The target is a metal-binding protein from Pseudomonadota.

Target sequence: MNRIRCIAITLALPLMATGHNAFATDIEINVAKTPTCGCCTAWVDHLKDRGFNVETRDVTHAELNNIKAKMDIGPGLASCHTAVVDNYFIEGHVHANEIRSLIEDAPNARGLTVPGMPIGSPGMEMGDERDAYETLLVKHDGATETYREHR

Starting nanobody, numbered sequentially rather than by an antibody scheme: QVQLVESGGGLVQAGGSLRLSCAASGRTFSLSIMGWFRRAPGKEREFVATIRLEGEVTFYTDSVKGRFTISRDHAKNTVSLQMNSLRPEDTAVYYCAASNASIYSKLEKLYDYWGQGTRVTVSA

Computed backbone of the complex, before any changes:
Amino acid sequence: MNRIRCIAITLALPLMATGHNAFATDIEINVAKTPTCGCCTAWVDHLKDRGFNVETRDVTHAELNNIKAKMDIGPGLASCHTAVVDNYFIEGHVHANEIRSLIEDAPNARGLTVPGMPIGSPGMEMGDERDAYETLLVKHDGATETYREHR
Amino acid sequence: QVQLVESGGGLVQAGGSLRLSCAASGRTFSLSIMGWFRRAPGKEREFVATIRLEGEVTFYTDSVKGRFTISRDHAKNTVSLQMNSLRPEDTAVYYCAASNASIYSKLEKLYDYWGQGTRVTVSA
Repeated sequence: MNRIRCIAITLALPLMATGHNAFATDIEINVAKTPTCGCCTAWVDHLKDRGFNVETRDVTHAELNNIKAKMDIGPGLASCHTAVVDNYFIEGHVHANEIRSLIEDAPNARGLTVPGMPIGSPGMEMGDERDAYETLLVKHDGATETYREHR
Repeated sequence: QVQLVESGGGLVQAGGSLRLSCAASGRTFSLSIMGWFRRAPGKEREFVATIRLEGEVTFYTDSVKGRFTISRDHAKNTVSLQMNSLRPEDTAVYYCAASNASIYSKLEKLYDYWGQGTRVTVSA
């Protein structure tokens, strides 16, 4: 009466626990964009490819501007899409790694912005061309400081 | 132009349940999201749960997932928060909030309308 011990013990169980806990990728980010914004969609794909749980809403330009105004995102800090993660805004083509660093560092700030649409930023890859740009940390008083330089 | 009125608060023992309701009146057709925030004694107001009225997509803060359920009664134009397995740390004033913006958020700045709050006390 020898049941197959080797098969039942070794293969069935270890996979269930490990796969689900790797989902620290449960960073939830909510994105407002216009329906026809191709670079916004490319940025969303950049985040999804890097394990973010992304919800998008297509809004009018007027609605998007209202969201920015509510978050005190002025014209000099604005980009083509606006997102929220935890208690932070994420304005524009911010790299997934910078968002992860923001959540980990948890600074006392409003959020991050990459103003405009710099060529070579996430979702703005245009062949070999790259703009120099900065990701800015926006403080509660509206002052900014460099979060990351991009060359 | 939108009024929110909470009800259903009270005193309950740990492990018990309460159901909060939020009735919306006025220009409610413009609302995109409704939700609940809470303020515990001596703490800042914090996000609890939200529901996007179109499609009824829900989102919860981690500490209430699996215990609280936000839902909509379309016929009565109300949003409810079913609170199960209550703990003393759930003791707070609970505020209903609503926004015209279609993006949900933990950020209070996105919510245009607020109720006066209803007190929930969970005794050990």

Every structure and binding outcome described here is computed, not measured.

The first mutant changes the nanobody's arginine 52 to lysine and serine 105 to arginine. Arg52, in CDR2, forms a salt bridge with target Glu55 and lies against the like-charged target Arg57, while Ser105, in CDR3, grazes target Val84. The pair ranks far worse than the starting design, which remains the incumbent. No reliable pose emerges, so a shorter reach at 52 cannot be distinguished from crowding at 105.

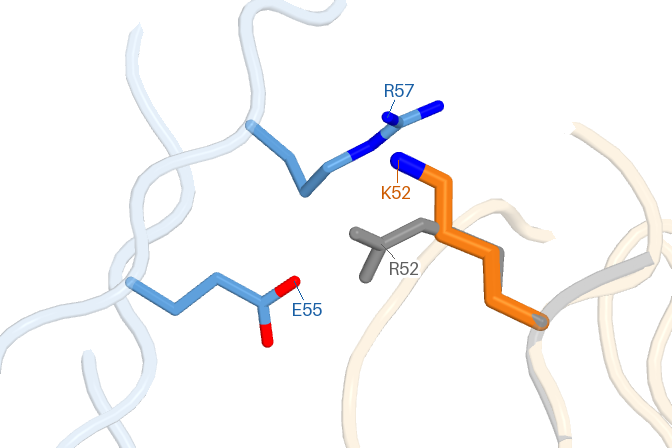
Arginine 52 to lysine, overlaid on the earlier pose, with the old side chain gray, the new one orange, and target Glu55 and Arg57 blue. Dashes in these pictures mark polar contacts in a single prediction; the text follows the consensus of the predictions, so the two can differ.

Next, serine 105 to isoleucine is combined with lysine 109 to serine. In CDR3, Lys109 pairs with target Asp72, close to target Arg110. These swaps are predicted to impair binding and are dropped. The mutant's placement is uncertain; serine cannot preserve the salt bridge, but a bulkier residue 105 could also contribute.

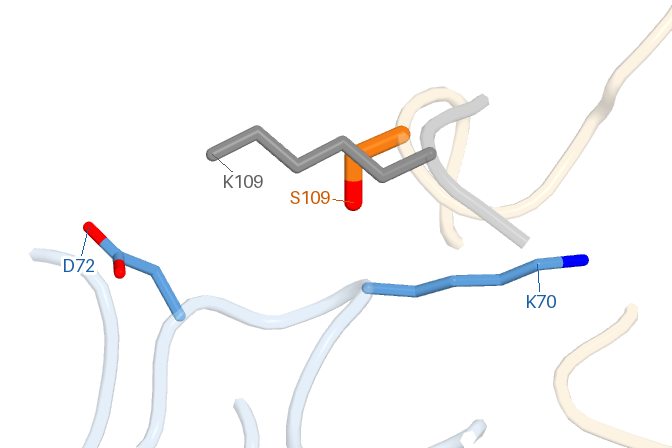
Lysine 109 to serine, beside target Lys70 and Asp72.

Alanine 101 to tyrosine and serine 102 to leucine enlarge neighboring CDR3 residues. Ala101 lightly touches target Ile67 and Lys70, and Ser102 brushes target Arg57 and Val59. The mutant ranks far worse. It has no dependable pose, perhaps because one or both larger side chains lack room.

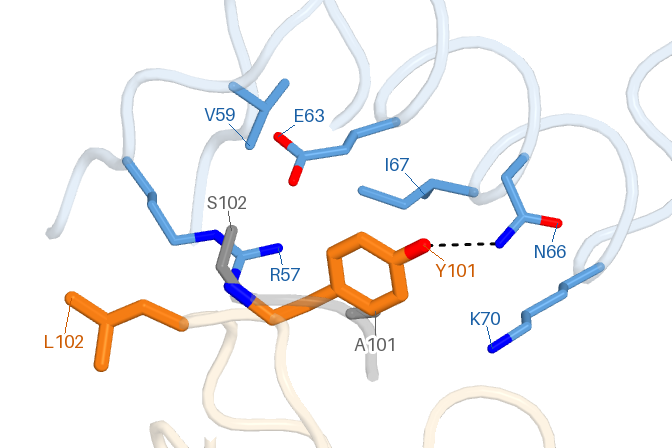
Alanine 101 to tyrosine and serine 102 to leucine, among target Arg57, Val59, Glu63, Asn66, Ile67 and Lys70.

Tyrosine 104 to lysine replaces a CDR3 ring that rests on target Asn30. This swap is predicted to improve binding greatly, and the mutant becomes the incumbent. Lys104 forms salt bridges with target Glu28 and Glu55 and hydrogen bonds with Asn30, including one through the backbone. A flexible, positive side chain probably suits these acidic strands better than a neutral ring. Elsewhere, binder Ser99 gains a hydrogen bond to target Lys70, and binder Ser105 settles against target Val84.

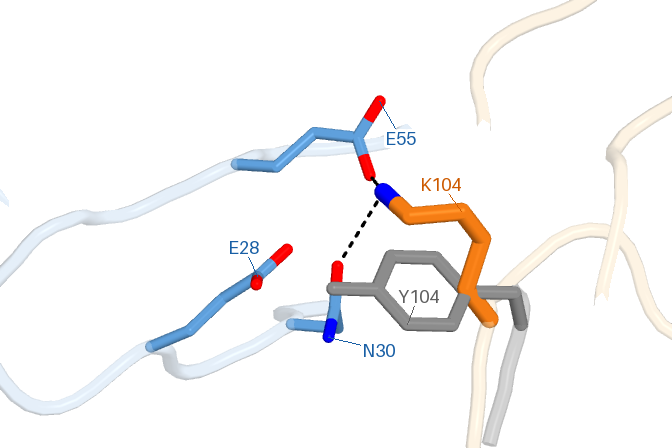
Tyrosine 104 to lysine, with target Glu28, Asn30 and Glu55.

Leucine 107 to phenylalanine alters a CDR3 residue nestled against target Met71, Val84 and Asn87. The result ranks far worse. Phe107 still meets Met71 and Asn87, but both it and binder Ser105 lose their packing against Val84, suggesting that the rigid ring keeps the loop from seating closely.

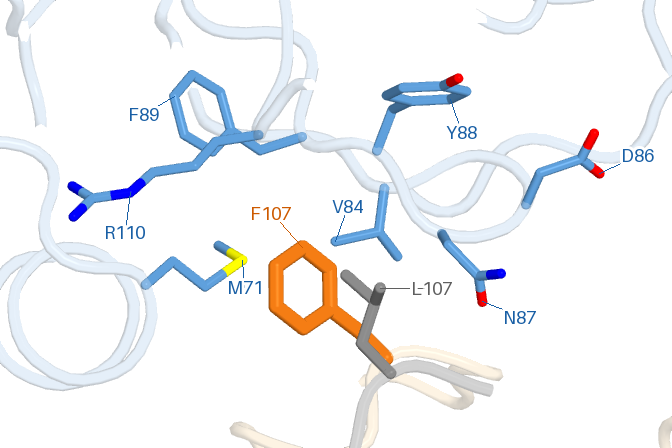
Leucine 107 to phenylalanine, amid target residues including Met71, Val84 and Asn87.

Aspartate 112 to asparagine neutralizes the CDR3 residue that pairs with Lys70 on a target helix. Predicted binding is greatly impaired. There is no trustworthy pose to inspect, but the two side chains are so similar in size that the lost charge is the likely cause.

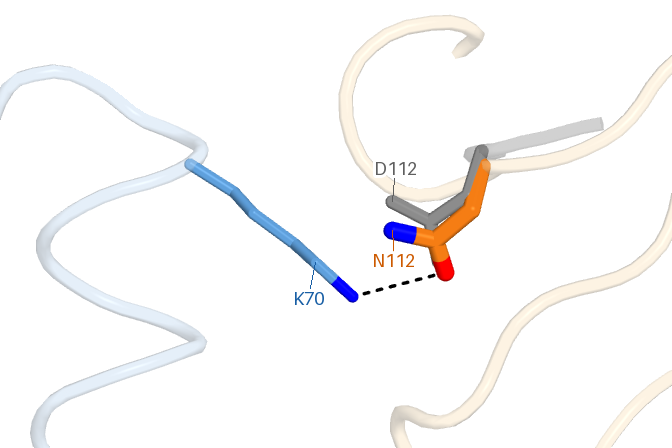
Aspartate 112 to asparagine, next to target Lys70.

Lysine 104 to leucine comes together with leucine 107 to isoleucine. Lys104 engages target Glu28, Asn30 and Glu55, while Leu107 touches target Met71, Val84 and Asn87. The mutant ranks about the same, so the incumbent stays. Leu104 retains only the backbone hydrogen bond to Asn30, and Ile107 contacts Val84 and Asn87. Several other contacts shift, and a new salt bridge from binder Lys65 to target Glu28 may help offset the losses.

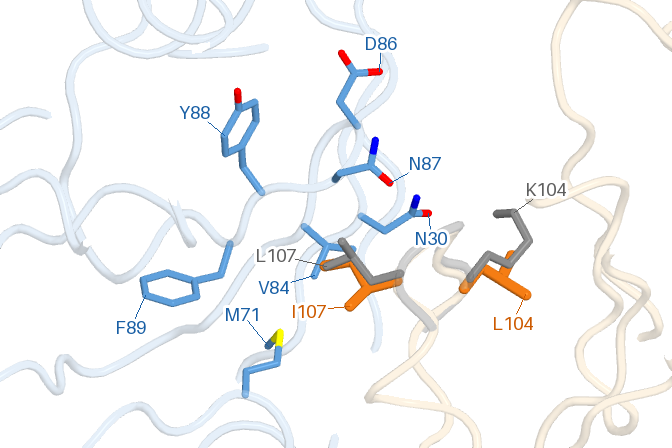
Lysine 104 to leucine and leucine 107 to isoleucine, with target residues including Asn30, Met71, Val84 and Asn87.

Serine 99 to tyrosine puts a ring where a small CDR3 residue hydrogen bonds to target Lys70. This mutant ranks far worse. It cannot be placed with confidence; plausibly, tyrosine crowds the interface or distorts the loop.

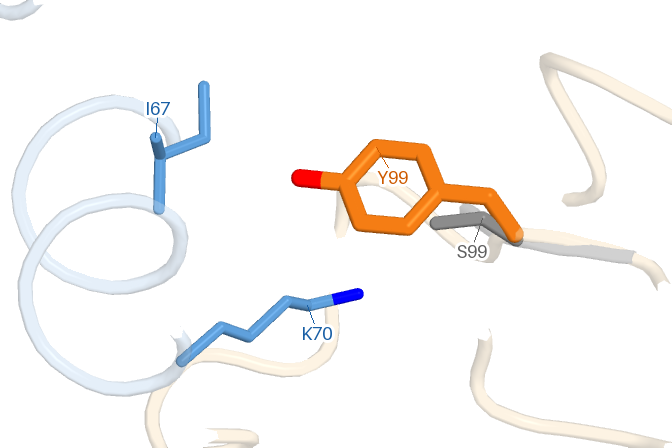
Serine 99 to tyrosine, overlaid on the earlier pose near target Ile67 and Lys70.

In CDR2, glutamate 54 to serine replaces a salt-bridge partner of target Arg57. The swap is predicted to impair binding. Ser54 makes no lasting target contact, and binder Ser105 loses its packing against target Val84. Serine probably lacks both the charge and the reach to hold the arginine.

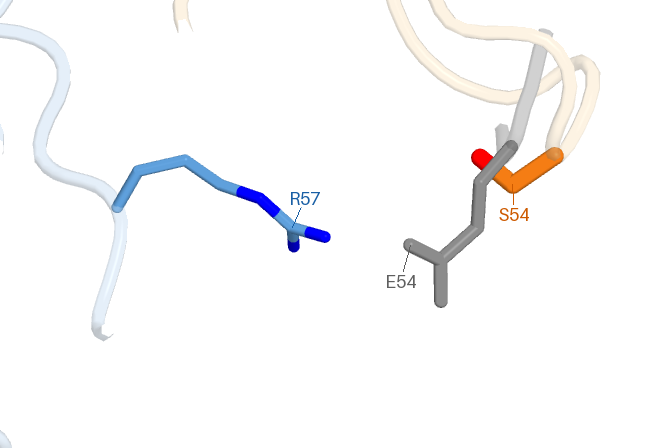
Glutamate 54 to serine, beside target Arg57.

Lysine 106 to arginine keeps the charge of a CDR3 residue that lies against target Asp86 and forms a salt bridge with it. Predicted binding is essentially unchanged, and lysine stays. Arg106 keeps the packing without the bridge, which suggests that this particular ion pair is not decisive.

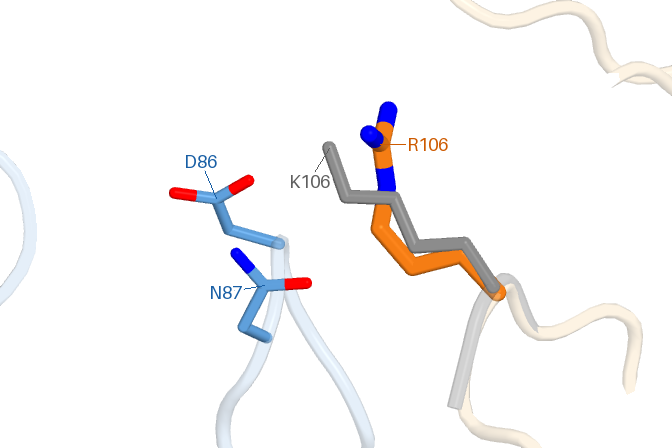
Lysine 106 to arginine, with target Asp86 and Asn87.

Glycine 55 to aspartate adds a side chain at a CDR2 position with no steady hold on the target. The mutant ranks better and takes over as incumbent. Binder Asp55 only skims target Arg57, while binder Lys104 gains packing against target Asn30 and binder Ser99 loses its hydrogen bond to target Lys70. These contacts do not clearly explain the gain, though extra negative charge near Arg57 may help.

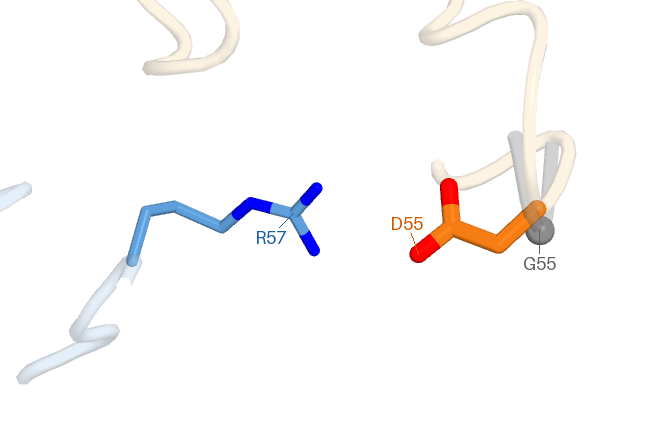
Glycine 55 to aspartate, near target Arg57.

Glutamate 54 to aspartate is then paired with lysine 104 to leucine. In the incumbent, Glu54 bridges to target Arg57, and Lys104 bridges to target Glu55 while contacting Asn30. The ranking hardly moves, and neither swap is kept. Asp54 preserves its salt bridge, and Leu104 rests on Glu55 and keeps the backbone hydrogen bond to Asn30. Binder Lys65 again pairs with target Glu28, possibly compensating, although binder Asp62 also approaches that like charge.

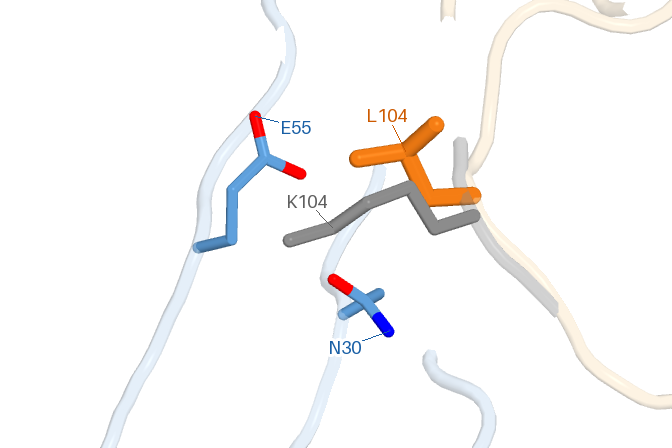
Lysine 104 to leucine in the double mutant, with target Asn30 and Glu55.

Lysine 104 to leucine is also made alone, at the same contact with target Asn30 and Glu55. It ranks worse than the incumbent. Only the backbone hydrogen bond to Asn30 survives, supporting a role for lysine's charge. The companion swaps may have masked this cost in the two double mutants.

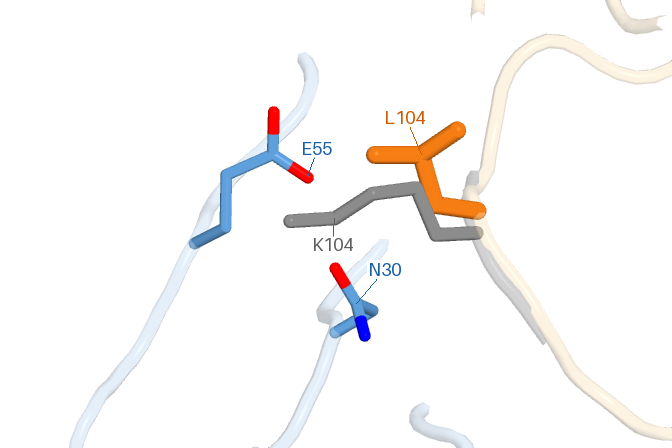
Lysine 104 to leucine alone, with target Asn30 and Glu55.

Lysine 106 to histidine and lysine 109 to glutamate change the salt-bridge partners of target Asp86 and Asp72, respectively. Together they are predicted to impair binding severely. His106 still leans on Asp86 and Glu109 just reaches target Lys70, but both bridges are gone. Losing positive charge beside two target acids is the likely problem, though neither swap can be singled out.

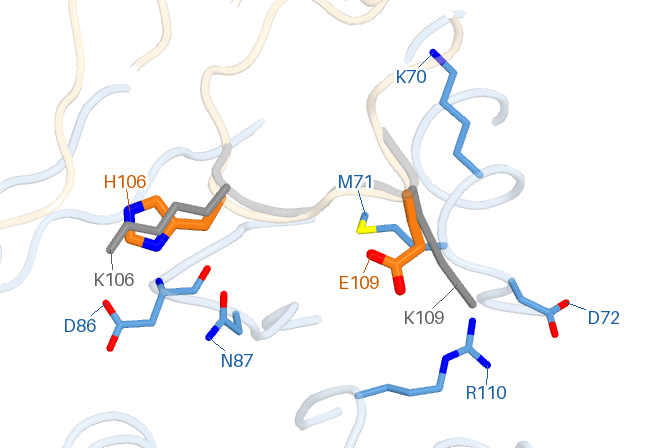
Lysine 106 to histidine and lysine 109 to glutamate, with target residues including Lys70, Asp72, Asp86 and Arg110.

Aspartate 55 to isoleucine makes the binder residue at the edge of target Arg57 hydrophobic. The mutant ranks far worse and yields no convincing pose. Besides removing the charge, a branched side chain may strain a loop that accommodates glycine and aspartate.

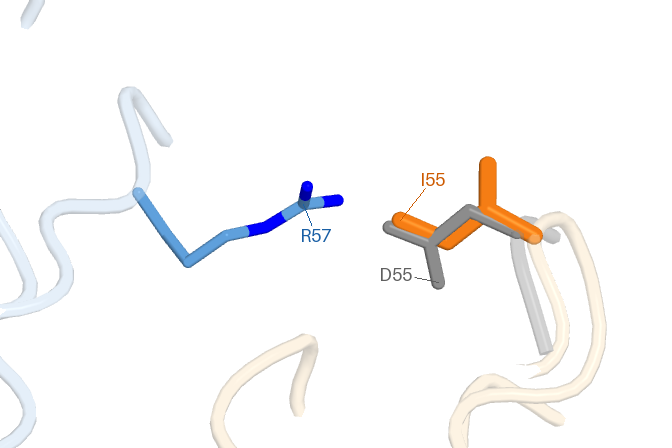
Aspartate 55 to isoleucine, overlaid on the earlier pose beside target Arg57.

Alanine 101 to threonine accompanies leucine 107 to isoleucine. In the incumbent, Ala101 sits against target Ile67, and Leu107 against target Val84 and Asn87. The pair is predicted to improve binding, and both swaps are carried forward. Thr101 adds contact with target Lys70, while Ile107 adds target Met71 and Tyr88. Modest changes of shape appear to fill the interface more snugly, but neither swap is tested alone, so the credit belongs to the pair.

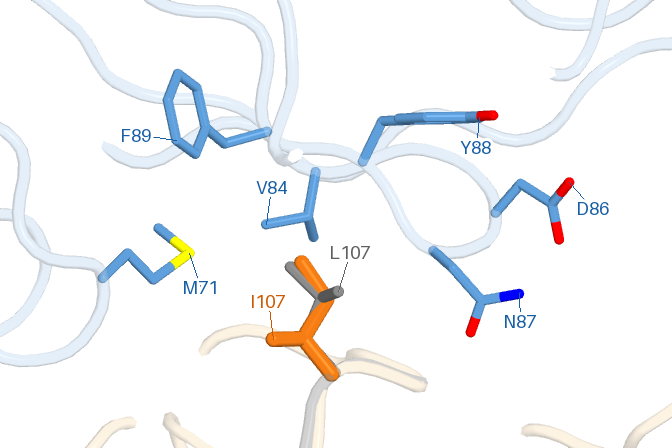
Leucine 107 to isoleucine, among target residues including Met71, Val84, Asn87 and Tyr88.

Serine 102 to glutamine lengthens a residue that now makes hydrogen bonds, including a backbone one, with target Glu63. The mutant ranks about level with the incumbent, and serine remains. Gln102 hydrogen bonds to target Arg57 instead, and binder Leu110 loses its packing against target Ile67. One polar partner seems roughly to substitute for another.

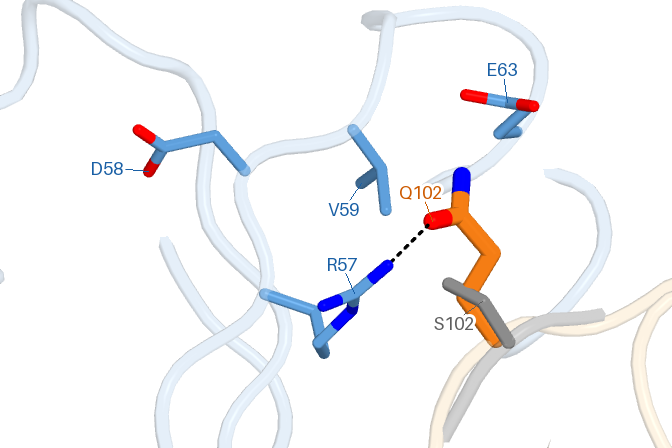
Serine 102 to glutamine, with target Arg57, Asp58, Val59 and Glu63.

The best design overall combines glycine 55 to aspartate, alanine 101 to threonine, tyrosine 104 to lysine and leucine 107 to isoleucine. It ranks far better than the start, and its interface is predicted with confidence.

Final sequence: QVQLVESGGGLVQAGGSLRLSCAASGRTFSLSIMGWFRRAPGKEREFVATIRLEDEVTFYTDSVKGRFTISRDHAKNTVSLQMNSLRPEDTAVYYCAASNTSIKSKIEKLYDYWGQGTRVTVSA

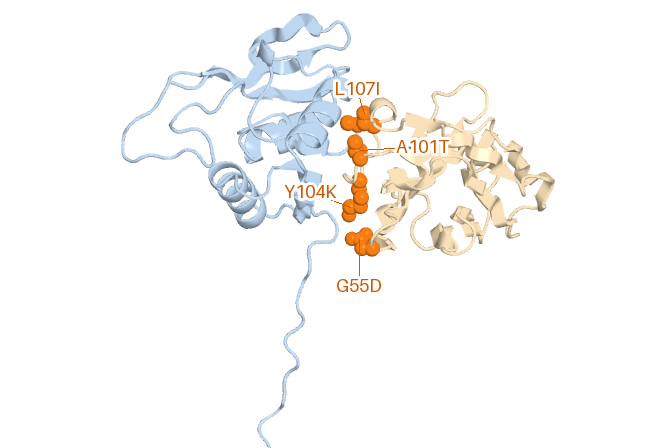
The final complex, with the target pale blue, the binder pale orange, and side chains that differ from the start as orange spheres.

For this target, the predictions favor a close-fitting CDR3 surrounded by complementary charges. Binder Thr101, Ile103, Ser105, Ile107 and Leu110 cover the surface around target Ile67, Lys70, Met71 and Val84, where small or aliphatic side chains fare best. Among the charges, the clearest preferences are lysine at binder position 104, facing target Glu28 and Glu55, and aspartate at 112, facing target Lys70. In CDR2, acids at 54 and 55 suit target Arg57. The best design also keeps binder Arg52, Lys106 and Lys109 opposite target Glu55, Asp86 and Asp72, though their individual contributions are less certain. Arginine is tolerated at binder position 106, and glutamine at 102.

The predictions disfavor aromatic rings at binder positions 99 and 107, bulky residues at 101 and 102 together, isoleucine at 55, and removing the charge at 54, 104 or 112 without compensation.